# Mutating a minibinder against a putative transcriptional regulator from Bacteroidota

Target sequence: MEKLTRQEEKVMQAVWKTGEGAIKDILENYPDKKKPHYNTLATVIKILEPKGYVGHKTFGNVNVYFPLVKQEEYTAQFLSGFVNNYFGNSYKNVVSFFARNEKLSEEDLKDILEMIQKNKEKP

Starting binder sequence: SPNPNDYSKYPMAQDAMVFYLQIKEKFSDKKVIKILESLIEHLEKRGDPDSKMAAFYLKEELEKVKNQ

Here is the predicted structure of the unmutated complex.
């Protein structure tokens, strides 16, 4: 599965929030205050379809779009890169980093570690 | 400011955003703020261009979460 560009990622955030909708509905859910033009969003959707991220159904003249990849599936596939690039591929380093931070509770630390470890156990 | 489509120059910054998307899905806004502030500080201290770009993107998301 290809990694998303920053613009594609923002469009996918809108698609995931919409669930199922026309371009207009996806645009309403765009994550930034400054929304792209309708045609720009439509163009990015056309890029995301062959990448396997978005599908559509046609009802009369209207395409209704929906995600083919869940947000959780996308993040799980790429979360290992975060540990590798910023923590030397060491979950011990992740633990040590967050544990030194007094802003995070023991429960917060446990929740973060479970999230990261759960994704590592998946292929 | 950096080009919003500029992951091609900063591929490791994309990995930081993947982490953000996952914590945003699983944690309350209050916890997300705490996690992001800690991570941004770490990335700023690393000082390389990819870490600085990641911190910049996370600061944009932090502002959105704080200002809802």
């Amino acid at each position: 599965m290809e990694k998303l560009t920053r613009q594609e990622e923002k469009v996918m955030q809108a698609v995931w929030k919409t669930g199922e909708g026309a371009i207009k509905d996806i645009l309403e859910n765009y994550p930034d205050k400054k929304k792209p033009h309708y045609n720009t969003l439509a163009t990015v959707i056309k890029i995301l379809e062959p990448k396997g991220y978005v599908g559509h159904k046609t009802f009369g003249n209207v395409n209704v779009y929906f995600p083919l990849v869940k947000q959780e599936e996308y993040t799980a596939q790429f979360l290992s890169g975060f540990v590798n690039n910023y923590f030397g591929n060491s979950y011990k380093n992740v633990v040590s980093f967050f544990a030194r931070n007094e802003k995070l509770s023991e429960e917060d630390l446990k929740d973060i570690l479970e999230m990261i470890q759960k994704n590592k156990e998946k292929p | 400011s950096p080009n919003p489509n500029d992951y091609s120059k900063y591929p490791m910054a994309q990995d930081a955003m993947v982490f953000y998307l996952q914590i945003k899905e699983k944690f309350s806004d209050k916890k997300v703020i705490k996690i992001l502030e800690s991570l941004i500080e770490h990335l700023e201290k690393r000082g390389d261009p990819d870490s600085k770009m990641a911190a910049f993107y996370l600061k944009e998301e932090l502002e959105k979460v704080k200002n809802q």

The binder was a 68-residue, three-helix protein. Its first two helices lay against a hydrophobic surface formed by target F78, L79, F82, Y86, F87, F97, F98, I112 and M115. Its first and third helices also reached a charged region that included target R6, E9, K10 and D32. All structures and outcomes here were computed by structure prediction, and no binding was measured.

Each round mutated the template, meaning the best design up to that point, and was judged against it.

## Round 1: A13V and L43P

The predicted binding outcome for A13V with L43P was a wash. Binder A13, in helix 1, had made a backbone hydrogen bond to target Y86, and binder L43, in helix 2, had rested against the same tyrosine. Neither replacement kept a consistent contact, but binder L39 now reached target Y86, which may have compensated. The template was unchanged.

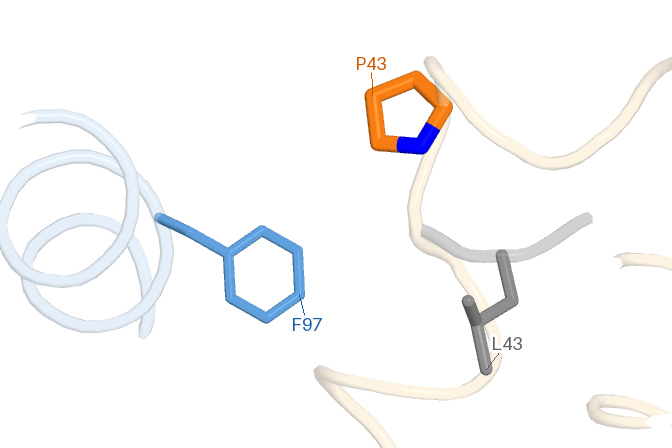
L43P near target F97, with the old binder superposed on the new pose, the old side chain in gray, the new one in orange and the target in blue. Only one of the repeated predictions is pictured each time, with dashes for its possible hydrogen bonds; the text goes by what most predictions agree on, which may be fewer bonds.

## Round 2: P4E

Predicted affinity with P4E showed no real departure from the template. Binder P4, in the N-terminal loop, had only grazed target R6. A glutamate could in principle pair with that arginine, but this one found no lasting partner and was not kept.

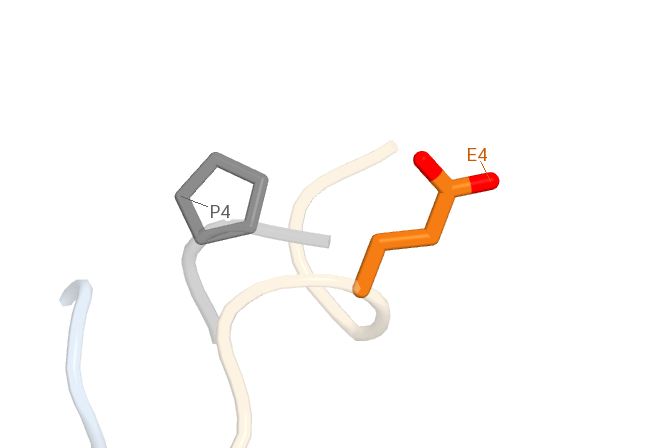
P4E, with the old binder superposed on the new pose and no target residue near enough to draw.

## Round 3: D15P

With D15P, predicted binding came out far stronger than for the template. Binder D15, in helix 1, had formed a salt bridge with target K3 and a hydrogen bond with target N85 while lying against target G81 and F82. Proline gave up the polar bonds, stayed against G81 and F82, and added target F78. Nearby, binder Q14 gained a hydrogen bond to target E9.

Burying a carboxylate against a nonpolar surface costs hydration, so a compact, uncharged ring probably suited this spot better. The D15P design became the template.

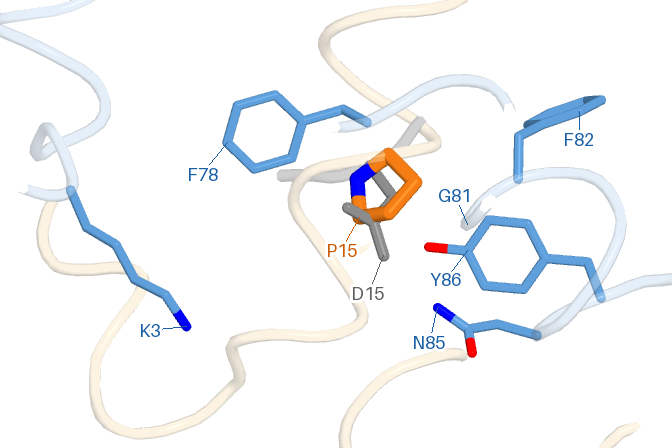
D15P among target K3, F78, G81, F82, N85 and Y86.

## Round 4: D6Y

The binder with D6Y was predicted to match the template. Binder D6, in the N-terminal loop, had no regular target partner, and tyrosine merely brushed target R6. Elsewhere, binder E60 lost its salt bridge to R6 and binder L21 gained contact with target T75. The ring apparently added little, and the template stood.

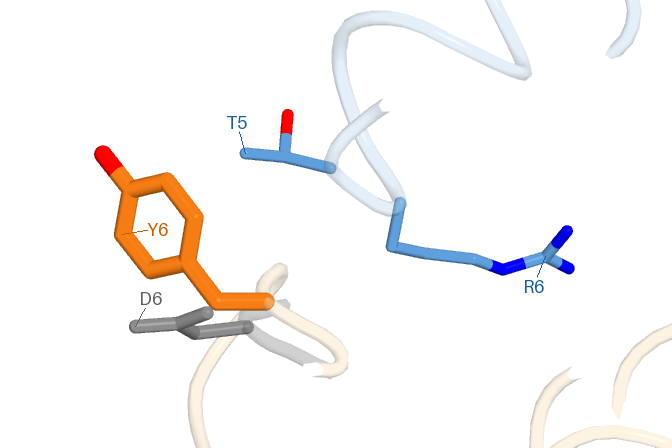
D6Y beside target T5 and R6.

## Round 5: P15H and M17I

For P15H with M17I, both in helix 1, the computed binding outcome was a large loss. Histidine retained the proline's contacts with target F78, G81 and F82 and added a hydrogen bond to the F78 backbone. Isoleucine settled against target R6, which methionine had only skimmed. However, binder Q14 lost its hydrogen bond to target E9, and binder Y57 left R6.

A larger, polar ring at position 15 may have disturbed the seating of the helix, although the two mutations could not be judged separately. Both were dropped.

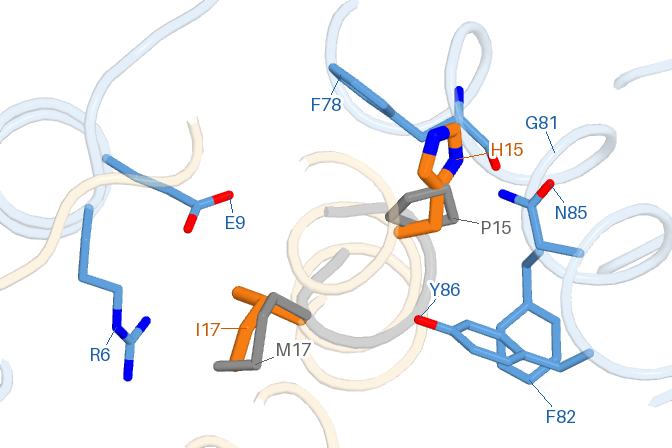
P15H and M17I with target R6, E9, F78, G81, F82, N85 and Y86.

## Round 6: Y7F

Modelled affinity with Y7F stayed about level with the template. Binder Y7, in helix 1, had lain against target T5, R6 and E9 and hydrogen-bonded to E9. Phenylalanine, lacking the hydroxyl, kept T5 and R6 but lost E9. That hydrogen bond therefore seemed dispensable, perhaps because water could replace it. The template retained Y7.

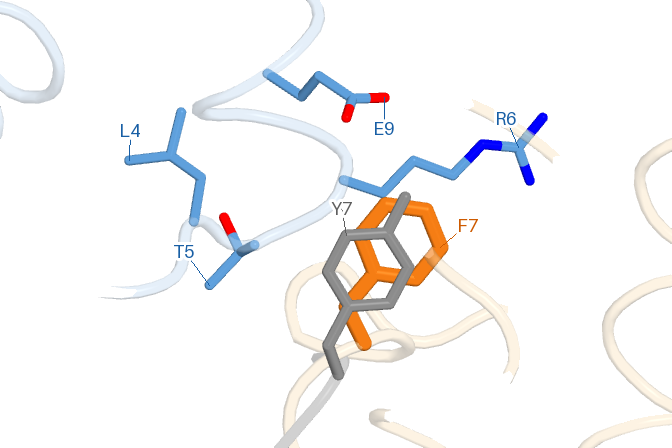
Y7F next to target L4, T5, R6 and E9.

## Round 7: A16Q and F19L

With A16Q and F19L, predicted binding came out far weaker, and the model could not place the binder reliably. In the template's helix 1, A16 had sat against target Y86, while F19 had reached among target L79, F82, F98, I112 and I116.

Glutamine might have crowded a space suited to alanine, and leucine might have underfilled the hydrophobic pocket. Without a trustworthy complex, neither idea could be checked. The pair was discarded.

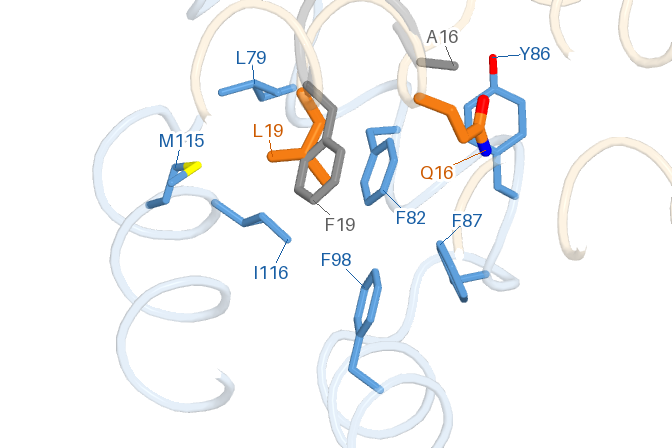
F19L and A16Q, with the variant superposed on the earlier design's pose, near target L79, F82, Y86, F87, F98, M115 and I116.

## Round 8: Q14W

The binder with Q14W was predicted to underperform the template by a wide margin. Binder Q14, in helix 1, had hydrogen-bonded to target E9 and Y74 and leaned on target F78. Tryptophan kept the Y74 bond and spread across target K3, L4, T5, E9 and F78, but the hydrogen bond to E9 disappeared, as did binder Y7's packing against E9.

This partly polar corner probably preferred a slim amide that could bond to both partners over a bulky ring. Q14 stayed.

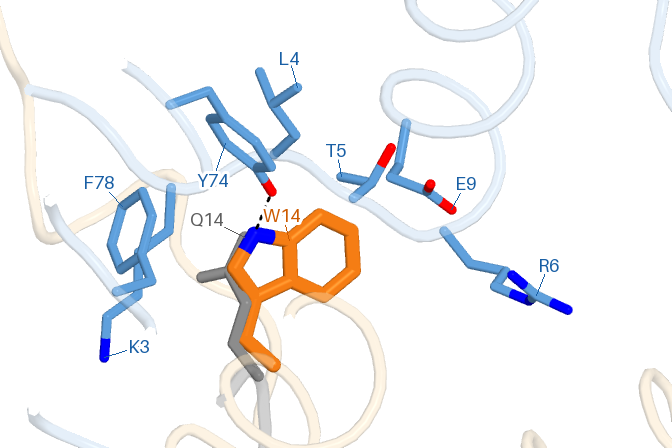
Q14W surrounded by target K3, L4, T5, R6, E9, Y74 and F78.

## Round 9: M17Y and E37N

The expected binding outcome for M17Y with E37N was a large loss. Binder M17 had only lightly touched target R6 and E9, whereas tyrosine pressed against E9. Position 37, in helix 2, had no persistent contact before or after. Binder Y7 lost its hydrogen bond to target E9, and binder K26 and F27 slipped off target M115.

The tyrosine may have crowded the region around E9, but E37N also removed a negative charge, so the cause remained open. Neither was kept.

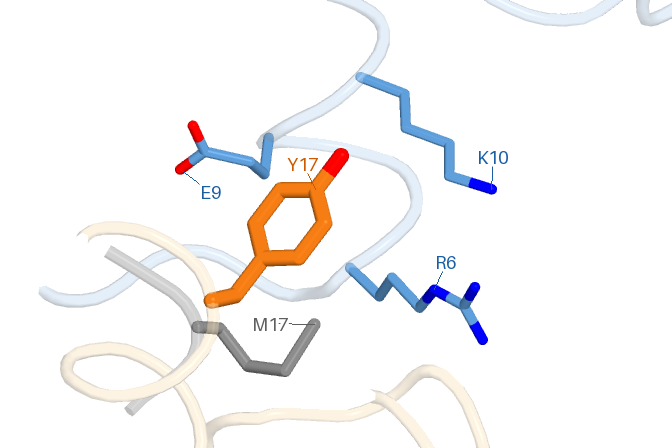
M17Y near target R6, E9 and K10.

## Round 10: D48T and K64E

Predicted affinity with D48T and K64E showed a large improvement over the template. Binder position 48, in a loop, stayed clear of the target. Binder K64, in helix 3, had formed a salt bridge with target D32 but also sat near the positive target R6 and K10. Glutamate gave up that bridge and was itself near the negative D32, yet it removed the repulsion from R6 and K10. Binder M17 now rested against target R6, and binder L21 against target K10.

Relieving the crowding of positive charges was a plausible explanation, though a contribution from D48T could not be excluded. Both mutations joined D15P in the new template.

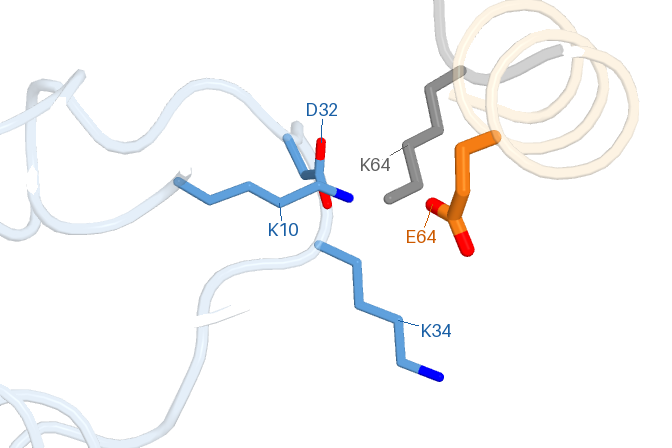
K64E with target K10, D32 and K34.

## Round 11: F19L and F27K

With F19L and F27K, computed binding came out much weaker than for the template. Leucine at binder position 19 kept target L79, F82 and I116 and touched M115, but no longer reached F98 or I112. In the loop after helix 1, binder F27 had covered target D108, D111 and I112. Lysine formed salt bridges to the aspartates but lost I112.

Both mutations withdrew aromatic rings from hydrophobic surface, and the salt bridges evidently did not compensate. F19L had now appeared in both rounds 7 and 11, which cast suspicion on it without isolating it. The template stood.

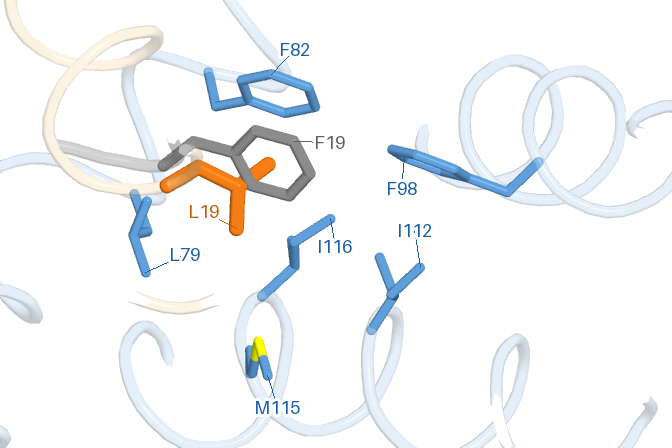
F19L among target L79, F82, F98, I112, M115 and I116.

## Round 12: P15E and F27Y

The binder with P15E and F27Y was predicted to fall far short of the template. Glutamate at binder position 15 still lay against target F78, G81 and F82, and it hydrogen-bonded to target N85 while losing Y86. Tyrosine at binder position 27 kept target I112 and hydrogen-bonded to the D108 backbone, but lost D111.

Glutamate recreated the situation of the original aspartate, with a carboxylate against nonpolar surface. That reading agreed with round 3, although F27Y may have shared responsibility. Both were set aside.

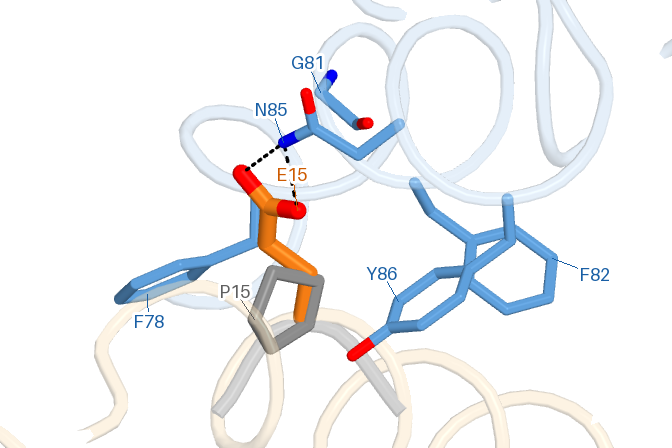
P15E against target F78, G81, F82, N85 and Y86.

## Round 13: L39I

For L39I, the modelled binding outcome was about even. Binder L39, in helix 2, had touched target F82 and F87. Isoleucine kept F82 and exchanged F87 for F97 and F98. This aromatic cluster seemed to accommodate either aliphatic shape, and the template kept leucine.

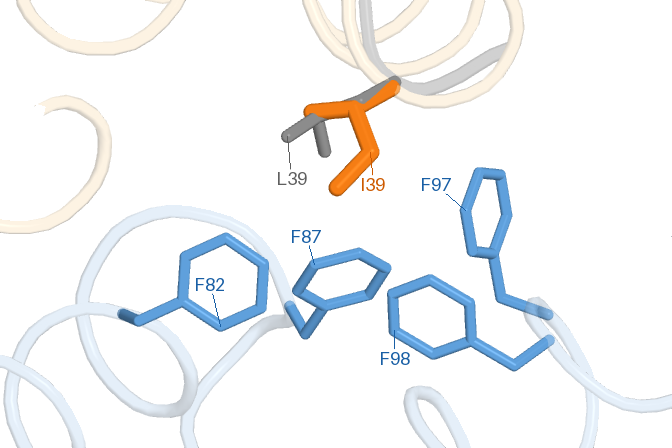
L39I among target F82, F87, F97 and F98.

## Round 14: K34L

Predicted affinity with K34L was essentially that of the template. Binder K34, in helix 2, had lain alongside target K103, and leucine did the same. The contact probably relied on the hydrocarbon part of the side chain, with charge mattering little. The mutation was not adopted.

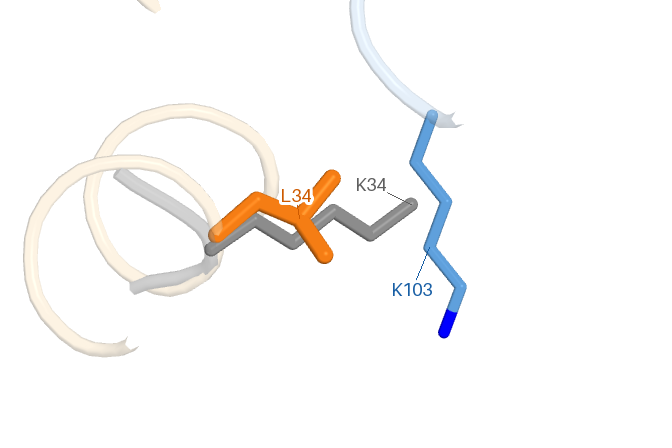
K34L beside target K103.

## Round 15: Y10N

With Y10N, predicted binding came out weaker than for the template. Binder Y10, in helix 1, had rested against target R6 and E9 and hydrogen-bonded to E9. Asparagine held none of these contacts, presumably because it was too short. Unlike Y7F, this mutation removed the ring as well as the hydroxyl. Y10 was retained.

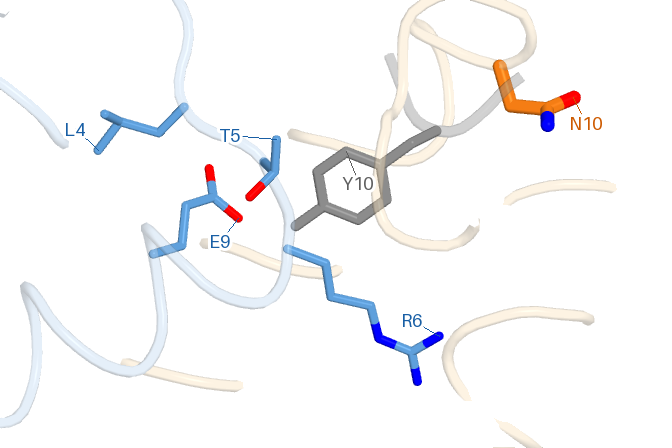
Y10N near target L4, T5, R6 and E9.

## Round 16: L43V

The binder with L43V was expected to bind about as well as the template. Valine preserved the leucine's contact with target Y86, although binder P15 and A16 lost some of their hold on that residue. Together with round 1, this suggested that position 43 was forgiving. The template was unchanged.

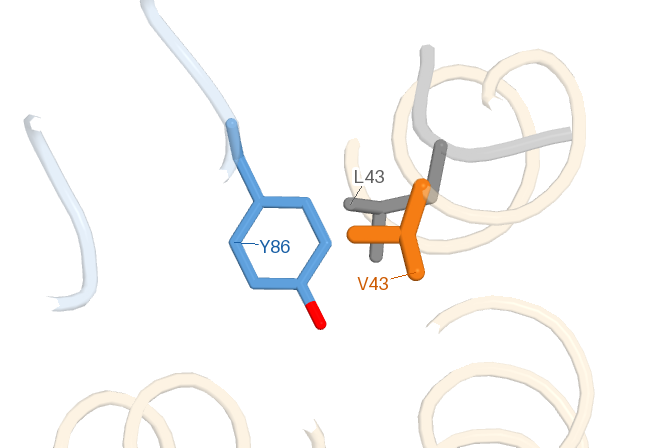
L43V next to target Y86.

## Round 17: E64Y

The predicted binding outcome for E64Y was a large loss. Binder E64 had sat near the similarly charged target D32, and tyrosine replaced that apparent repulsion with packing against target P31 and D32. Farther away, binder P15 lost target F78 and Y86, and binder Q14 lost packing against target E9.

The local contacts alone did not explain the decline. Negative charge may have helped near target R6 and K10, consistent with round 10, or the bulky ring may have shifted the binder. E64 stayed.

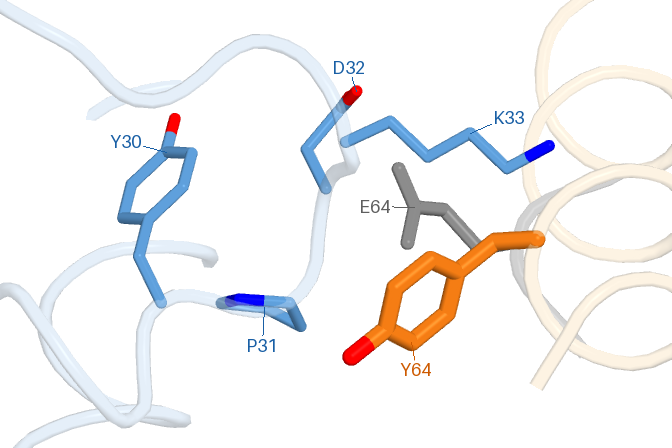
E64Y near target Y30, P31, D32 and K33, with the old binder superposed on the new pose.

## The final design

The best design was the template from round 10, carrying D15P, D48T and K64E. It was predicted to bind far better than the starting design, and its interface was modelled with confidence.

Final binder sequence: SPNPNDYSKYPMAQPAMVFYLQIKEKFSDKKVIKILESLIEHLEKRGTPDSKMAAFYLKEELEEVKNQ

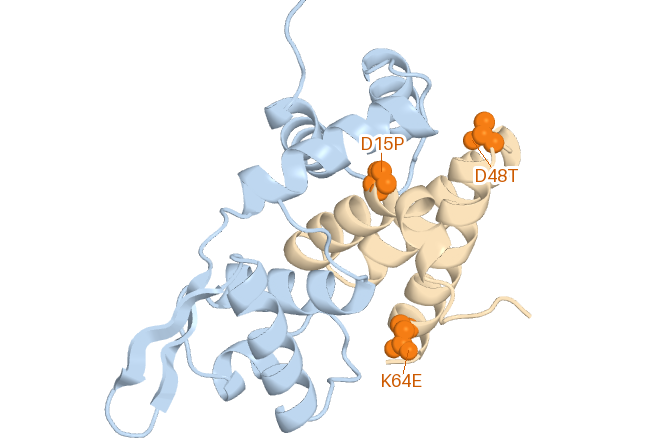
The whole final complex, with the target in pale blue, the binder in pale orange and the side chains that differ from the start as orange spheres.

## What the predictions favored for this target

On the hydrophobic surface, the predictions favored a compact, nonpolar proline at binder position 15 against target F78, G81 and F82. The leading designs also kept a small alanine at 16 beside target Y86, and phenylalanines at 19 and 27 reaching target F98 or I112, although those positions were only mutated in pairs. Binder positions 39 and 43 accepted alternative aliphatic residues, while 4, 6 and 34 were indifferent to the changes tried.

In the charged region, they favored a tyrosine at binder position 10 against target R6 and E9, and a glutamine at 14 bonding to target E9 and Y74. They also favored an acidic face on helix 3, with glutamate at 64 alongside binder E60 and E61, which formed salt bridges to target R6.

The changes to avoid were charged or larger polar residues at binder position 15, a bulky ring at 14, a short side chain at 10, and tyrosine or probably lysine at 64. Shrinking F19 and replacing M17 were also suspect. New hydrogen bonds, salt bridges and wider packing repeatedly accompanied weaker predicted binding, so an added contact was worth little unless the side chain suited its surroundings.